The target was a DUF6188 family protein from Paenibacillus.

Target sequence: MQRNTSNINFVSVIGQKVNEINRMYPILILDDGHLTIECPWRLRKGNRVIVGQPETKIEDKKDKAFLEFEEALVGNTIKDIIHYEDISDLSVAFDGDVYLDLFHDSSWYEGWQLQGPGSFFVVSTPGGGYSHWKED

Starting nanobody, numbered sequentially along the chain: QVQLQESGGGLVQAGGSLRLSCKASGITVSEAIMTWYRQAPGKERELVALIDKRGNSMTVDSVKGRFTISRDNVQNTVYLEMNNLKPEDTAVYYCNAGSFARRRPYWGQGTQVTVSS

A model of the two together, with the target as the first chain:
């Protein structure tokens, strides 16, 4: 069974570099934009999980978990984005066969928010929907 | 009508301080993620600071320790306190309200900050 992807055009975000990461949430800070992650996530290389959000919830493992996350992503470039419209999971592909998968999991809170260049904005909304804006 | 009105920019000498304000109308600042972005001539726009709905805040590394974002829910205003300003902080500063409750995000028109050496 294949999942349906949304019709969102991510062209303006593709090619953005991750300049820095703030560990609150976390937040990826891009050349022009940011991605806030308030939902479960995993970082993988191909189909192998490198690190996931659970490791950041363990006091004596969280620093190493964030270092692995930062080492893979800081300085890396977004190559593609897939938004699964059924429940607003997001998969962000980077150079080096690196993927960041986000899983919307709240009936009460947003899961992730992506600000891109110009007025580009996408948010996963409570319950697993989404809203998208881009004005030329 | 939603509006974000920035103010408080101007010309200041290096080492000086400014406080930017973003007065909101038509939305409540505590219901959205509020950010400050800046854009210097010939450069891409960049995130400077973020304050979330619960009041947690961050600043990017280049301004950490010098800039502080805050929010006044009674005045419906977001602030950017800028201290120890440097010429590289020269830019137009934009306030942004992120999406909430299916409302679109909004950008202010910007306020110019110029730091002379």
């Amino acid at each position: 069974m294949q999942r349906n992807t949304s019709n969102i055009n991510f062209v303006s975000v593709i090619g953005q570099k991750v300049n820095e990461i703030n560990r609150m949430y976390p937040i990826l800070i891009l050349d022009d934009g940011h991605l806030t992650i308030e939902c479960p996530w995993r970082l993988r290389k191909g189909n192998r999980v490198i690190v996931g959000q659970p490791e950041t919830k363990i006091e004596d493992k969280k620093d190493k978990a964030f270092l692995e996350f930062e080492e893979a992503l800081v300085g890396n470039t977004i190559k593609d984005i897939i938004h699964y419209e059924d429940i607003s999971d997001l998969s962000v592909a980077f150079d080096g066969d690196v993927y960041l998968d986000l899983f919307h999991d709240s009936s009460w809170y947003e899961g992730w928010q992506l600000q891109g260049p110009g007025s580009f904005f996408v948010v996963s909304t409570p319950g697993g929907g989404y809203s998208h804006w881009k004005e030329d | 009508q939603v509006q974000l009105q920035e103010s408080g920019g101007g010309l200041v000498q290096a080492g000086g301080s400014l406080r930017l304000s973003c007065k909101a109308s038509g939305i409540t600042v505590s219901e959205a993620i509020m950010t400050w972005y800046r854009q210097a001539p010939g450069k891409e726009r960049e995130l400077v600071a973020l304050i979330d709905k619960r009041g947690n805040s961050m600043t990017v590394d280049s301004v950490k320790g010098r800039f502080t974002i805050s929010r006044d829910n009674v005045q419906n205003t977001v602030y950017l306190e800028m201290n120890n300003l440097k010429p590289e902080d020269t830019a137009v500063y934009y306030c942004n309200a992120g999406s909430f409750a299916r409302r679109r995000p909004y950008w202010g028109q910007g306020t110019q900050v110029t730091v002379s050496s």

All structures and binding effects described here were predicted by computation, and none was measured in a laboratory.

The first round combined R102N, R103V, R104I and P105E in the binder's CDR3, and predicted engagement with the target faded sharply. Binder Arg104 had rested against target Trp133, and Pro105 against target Phe121 and Trp133. The variant could not be placed reliably. Disturbing this aromatic patch may have been costly, but no single swap could be blamed.

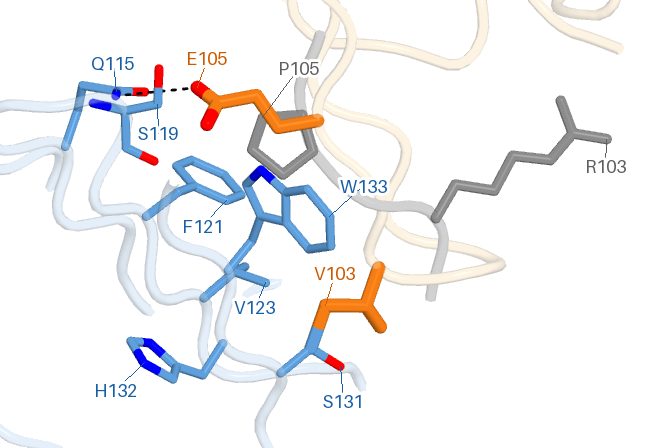
P105E and R103V near target Phe121 and Trp133, with old side chains gray, new ones orange and target residues blue. In every panel, a dashed line is a polar contact in that particular model; the text goes by what most predictions agree on, which may be fewer bonds.

Following K53R in CDR2, the target was predicted to be bound better than by the starting nanobody. Binder Lys53 had formed a salt bridge with target Glu110. Arginine kept it and also paired with target Glu38, probably because its broad guanidinium group could span the acidic pair. This became the best design so far.

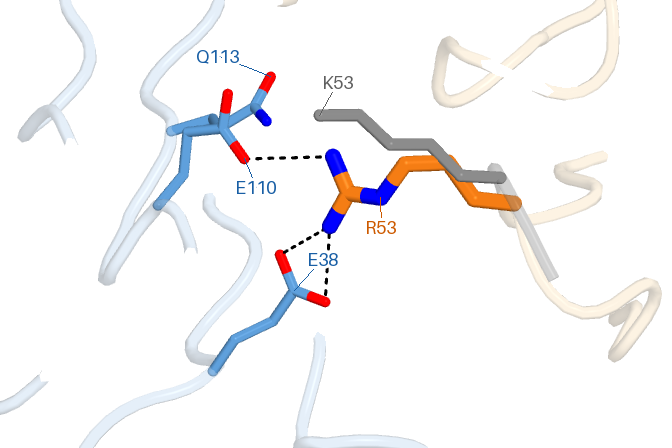
K53R beside target Glu38, Glu110 and Gln113.

Incorporating D52N in CDR2 greatly reduced predicted affinity. Binder Asp52 had lain against target Tyr25 and hydrogen-bonded to it, whereas the asparagine variant had no dependable pose. Because the side chains are similar in size, the charged carboxylate may have mattered as the stronger hydrogen-bond acceptor.

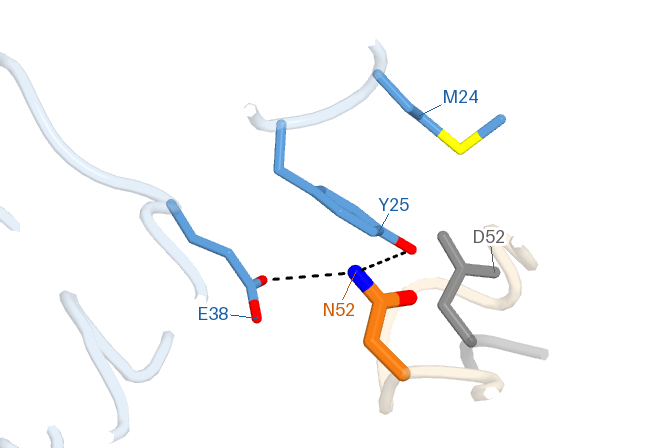
D52N with target Met24, Tyr25 and Glu38.

With T35I in CDR1, modelled engagement weakened greatly. Binder Thr35 had only grazed target His34. Isoleucine packed against it, but binder Tyr37 lost its hold on target Gly33 and His34 and bonded to target Gln115 instead. The bulkier residue may have displaced its framework neighbour.

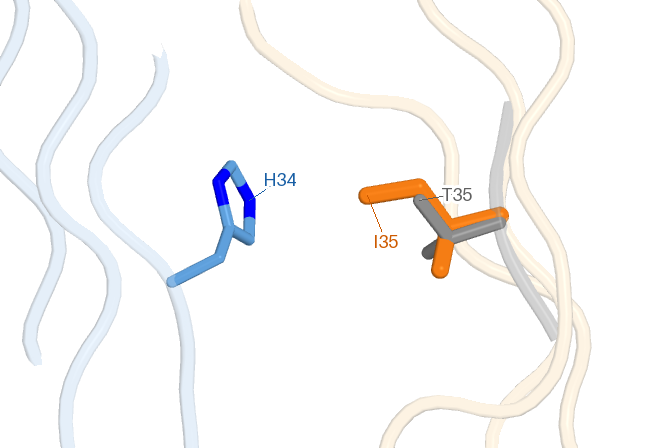
T35I next to target His34.

After M58Q in CDR2, the target was expected to be bound far worse than by the best design so far. Binder Met58 had nestled against target Asn22 and Met24, and no trustworthy complex emerged with glutamine. A polar amide was probably a poor substitute on this partly hydrophobic surface.

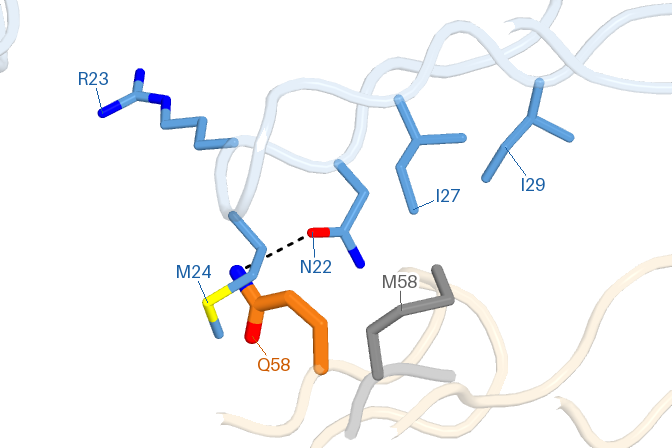
M58Q among target Asn22, Met24, Ile27 and Ile29.

Introducing I33V in CDR1 lowered computed affinity steeply. Binder Ile33 had brushed target Thr36, Glu38 and Gln113, of which valine reached only Gln113. Binder Leu50 also left target Ile27, and the salt bridge to target Glu38 passed from binder Arg53 to Arg54. These indirect shifts may explain why removing a methyl group cost so much.

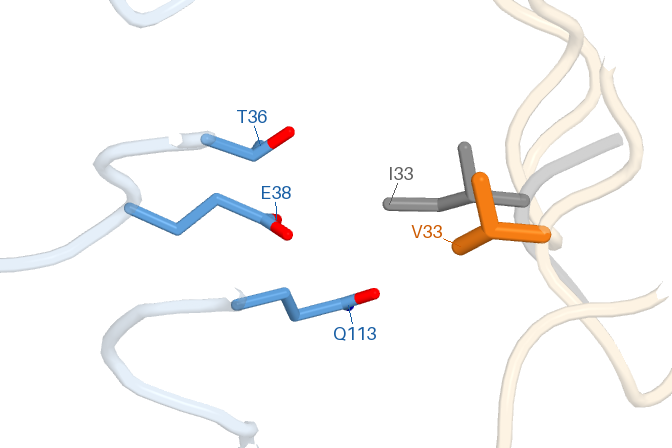
I33V facing target Thr36, Glu38 and Gln113.

The next round made the CDR3 swap P105A, and predicted engagement intensified. Binder Pro105 had sat on target Phe121 and Trp133. Alanine instead met target Ser119 and formed a backbone-to-backbone hydrogen bond with it, plausibly because replacing proline freed the backbone and supplied an amide hydrogen. Binder Ile33 gained packing against target His34, Gln113 and Phe121, although binder Tyr37 left target Gly33 and His34. P105A was carried forward with K53R.

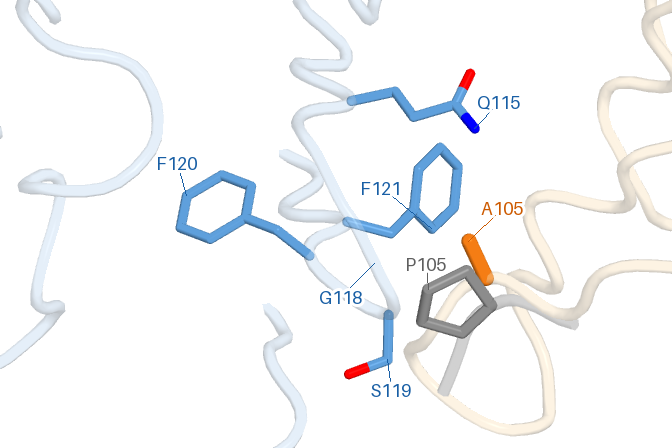
P105A near target Ser119 and Phe121, with the old binder laid onto the new pose.

Following I33V, G98P, S99D and R103S together, predicted binding was far worse than for the best design so far. Binder Pro98 packed against target Phe121, but binder Val33 and Asp99 found no stable partner. Binder Ser103 hydrogen-bonded to target Ser131, without arginine's packing or its backbone bond to target Trp133. Lost packing was a plausible cause, though the swaps' shares could not be separated.

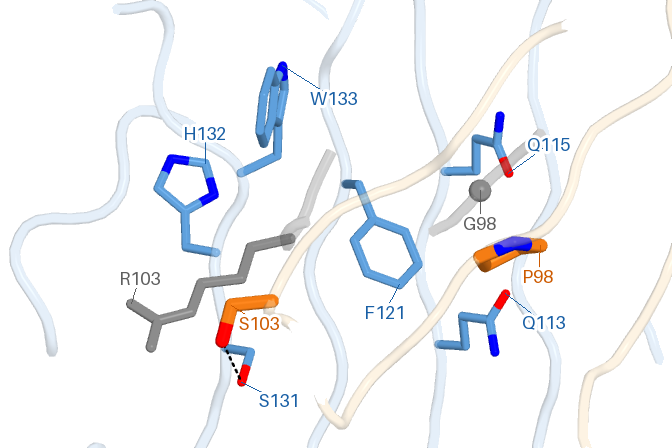
R103S and G98P with target Phe121, Ser131 and Trp133.

Incorporating G98L in CDR3 cut predicted affinity severely. Where binder Gly98 had scarcely reached target Phe121, leucine pressed on both it and target Gln115. However, binder Ile33 withdrew from target His34 and Phe121, and binder Arg103 lost its backbone bond to target Trp133. In this loop, the added bulk apparently came at the expense of existing contacts.

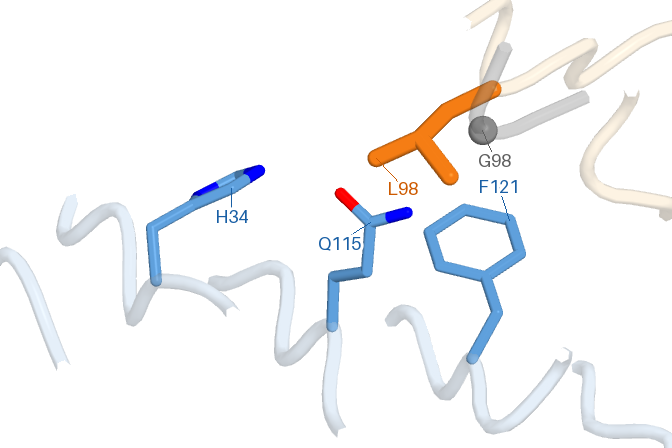
G98L beside target His34, Gln115 and Phe121.

The F100M variant's computed engagement fell steeply. In CDR3, binder Phe100 had covered target Glu110, Gln113, Phe121 and Val123, of which methionine retained only Glu110. Binder Ile33 and Arg104 lost packing too. A new contact between binder Arg54 and target Tyr109 seemingly could not make up for the missing ring.

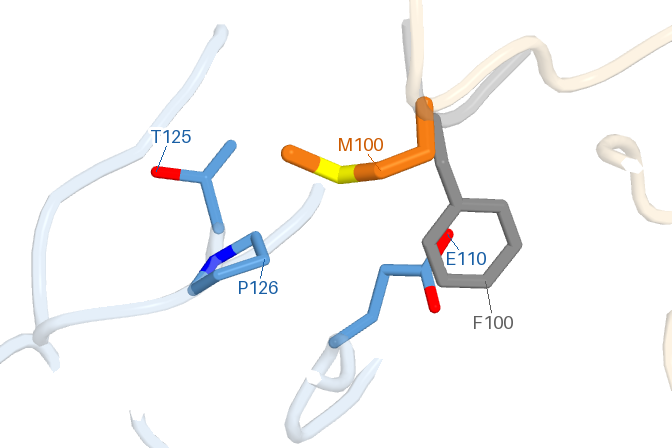
F100M near target Glu110, Thr125 and Pro126, with the old binder laid onto the new pose.

After R54Y, G98L, F100M and R103Y together, the target was predicted to be bound better than by the best design so far. Binder Arg103 had lain along target Ser131, His132 and Trp133. Tyrosine instead spread across target Glu110, Val123, Thr125 and Ser131, with hydrogen bonds to Glu110 and Ser131. Binder Leu98 and Met100 made the same contacts as when tried singly, while binder Tyr54 gave up arginine's bonds to target Tyr25 and Glu38.

Tyr103 may have filled the surface vacated by Phe100, which would explain how two individually damaging swaps were accommodated. This round isolated no single contribution, and all four swaps were kept.

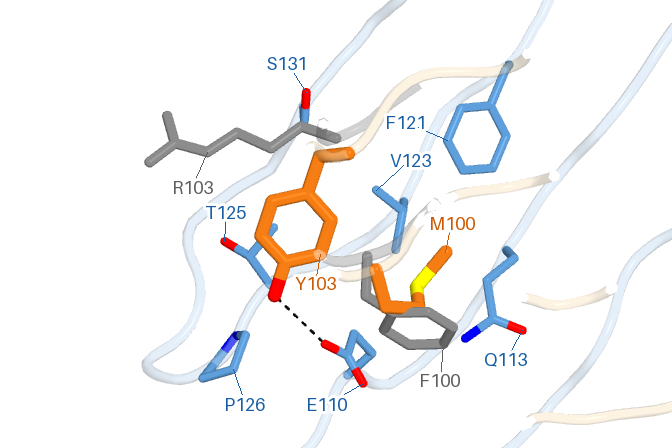
R103Y and F100M with target Glu110, Val123, Thr125 and Ser131, the old binder laid onto the new pose.

Introducing Y103S greatly reduced modelled affinity. Serine merely skimmed target Phe121 and Ser131, losing the packing and hydrogen bonds of binder Tyr103. A hydroxyl alone thus seemed insufficient without the ring that covered the surface and carried it toward target Glu110.

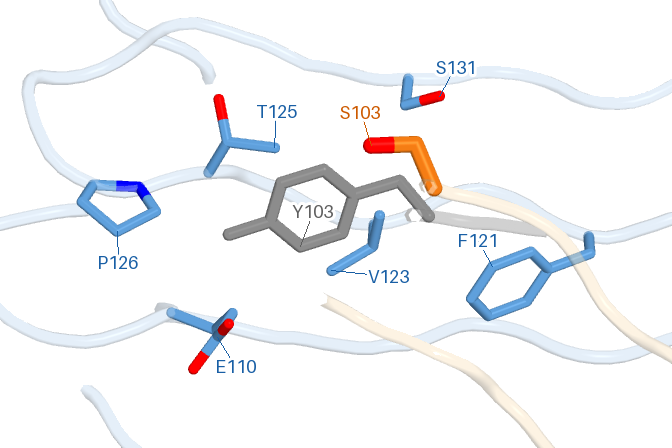
Y103S among target Glu110, Val123, Thr125 and Ser131.

The L98Q variant's predicted engagement remained about steady, and leucine was retained. Glutamine preserved leucine's contact with target Phe121 but not with target Gln115. Binder Trp107 took up packing on Gln115, while binder Tyr37 moved from there to target His34. These exchanges may have roughly cancelled.

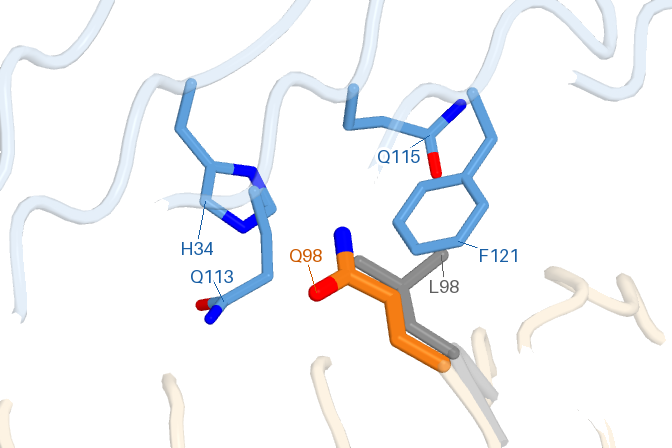
L98Q beside target His34, Gln115 and Phe121.

Following L98G, expected binding was far worse than for the best design so far. The reversion removed the side chain that had rested on target Gln115 and Phe121, and the binder's placement became uncertain. Glycine had outperformed leucine earlier, so the need for a side chain here apparently depended on the accompanying swaps.

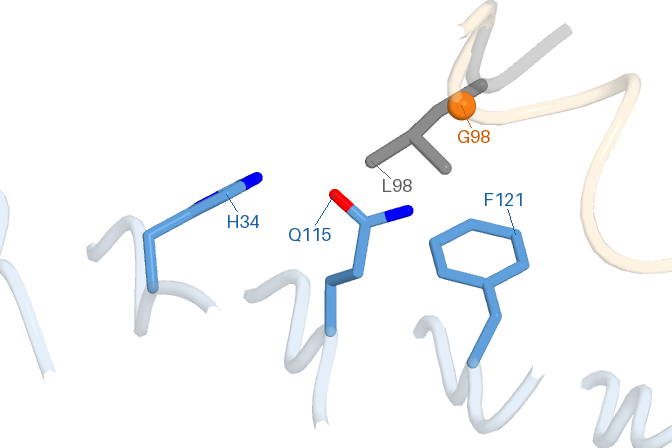
L98G near target Gln115 and Phe121, with the variant laid onto the earlier design's pose.

Incorporating M58N reduced predicted affinity. Binder Met58 had packed against target Asn22, Met24 and Ile29, whereas asparagine hydrogen-bonded to target Glu20 and Asn22. Despite several gains elsewhere, binder Leu50 also lost contact with target Ile27. Together with M58Q, this suggested that hydrophobic packing was worth more here than polar bonds.

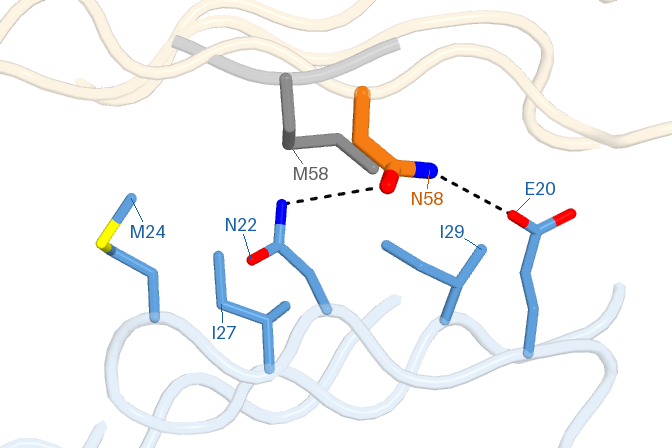
M58N with target Glu20, Asn22, Met24 and Ile29.

With L50V, T59G, L98I and Y103A combined, computed engagement dropped sharply. Binder Leu50 had contacted target Ile27 and His34, binder Thr59 had lightly touched target Glu20, and Leu98 and Tyr103 had supplied much of the CDR3 packing. No reliable pose was available for comparison. Losing the tyrosine ring was a likely contributor, given Y103S, but the other swaps could also have mattered.

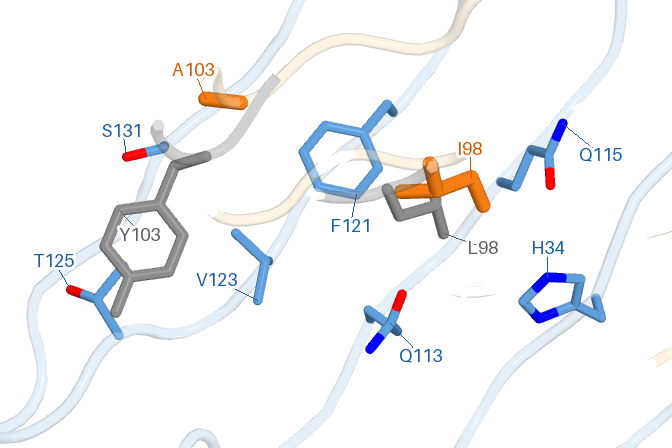
Y103A and L98I near target Gln115, Phe121, Val123 and Thr125.

The best design overall carried K53R, R54Y, G98L, F100M, R103Y and P105A. Its interface was confidently modelled, and it was predicted to bind far better than the starting nanobody.

Final sequence: QVQLQESGGGLVQAGGSLRLSCKASGITVSEAIMTWYRQAPGKERELVALIDRYGNSMTVDSVKGRFTISRDNVQNTVYLEMNNLKPEDTAVYYCNALSMARYRAYWGQGTQVTVSS

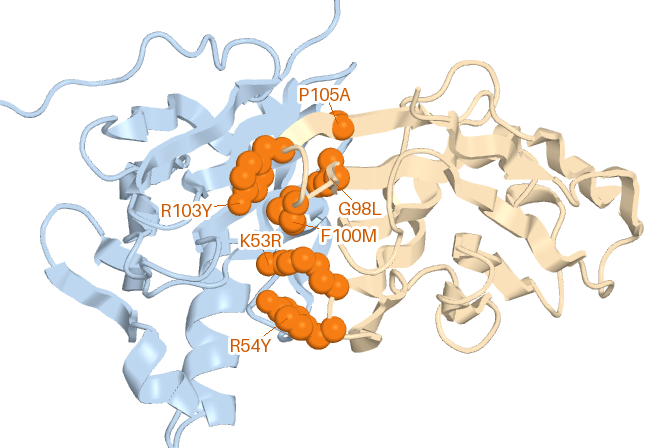
The whole final complex, with the target pale blue, the binder pale orange and side chains that differ from the start as orange spheres.

In the binder's CDR2, the predictions favored aspartate at 52 against target Tyr25, arginine at 53 between target Glu38 and Glu110, and hydrophobic methionine at 58 over target Met24 and Ile29. In CDR3, they favored alanine over proline at 105 and, alongside Met100, a tyrosine at 103 reaching across target Val123 and Thr125 to Glu110. That arrangement called for a medium-sized side chain at 98, leucine or glutamine, on target Phe121. The unedited framework also carried part of the interface, with binder Tyr37 on target Gln115, Arg45 paired with target Asp32, and Leu47 on target Ile29 and His34.

The predictions disfavored amides at binder positions 52 and 58, valine at 33, isoleucine at 35 and small residues at 103. They also argued against judging CDR3 swaps only one at a time, since leucine at 98 and methionine at 100 were each harmful alone and were favored only in the combination that included tyrosines at 54 and 103.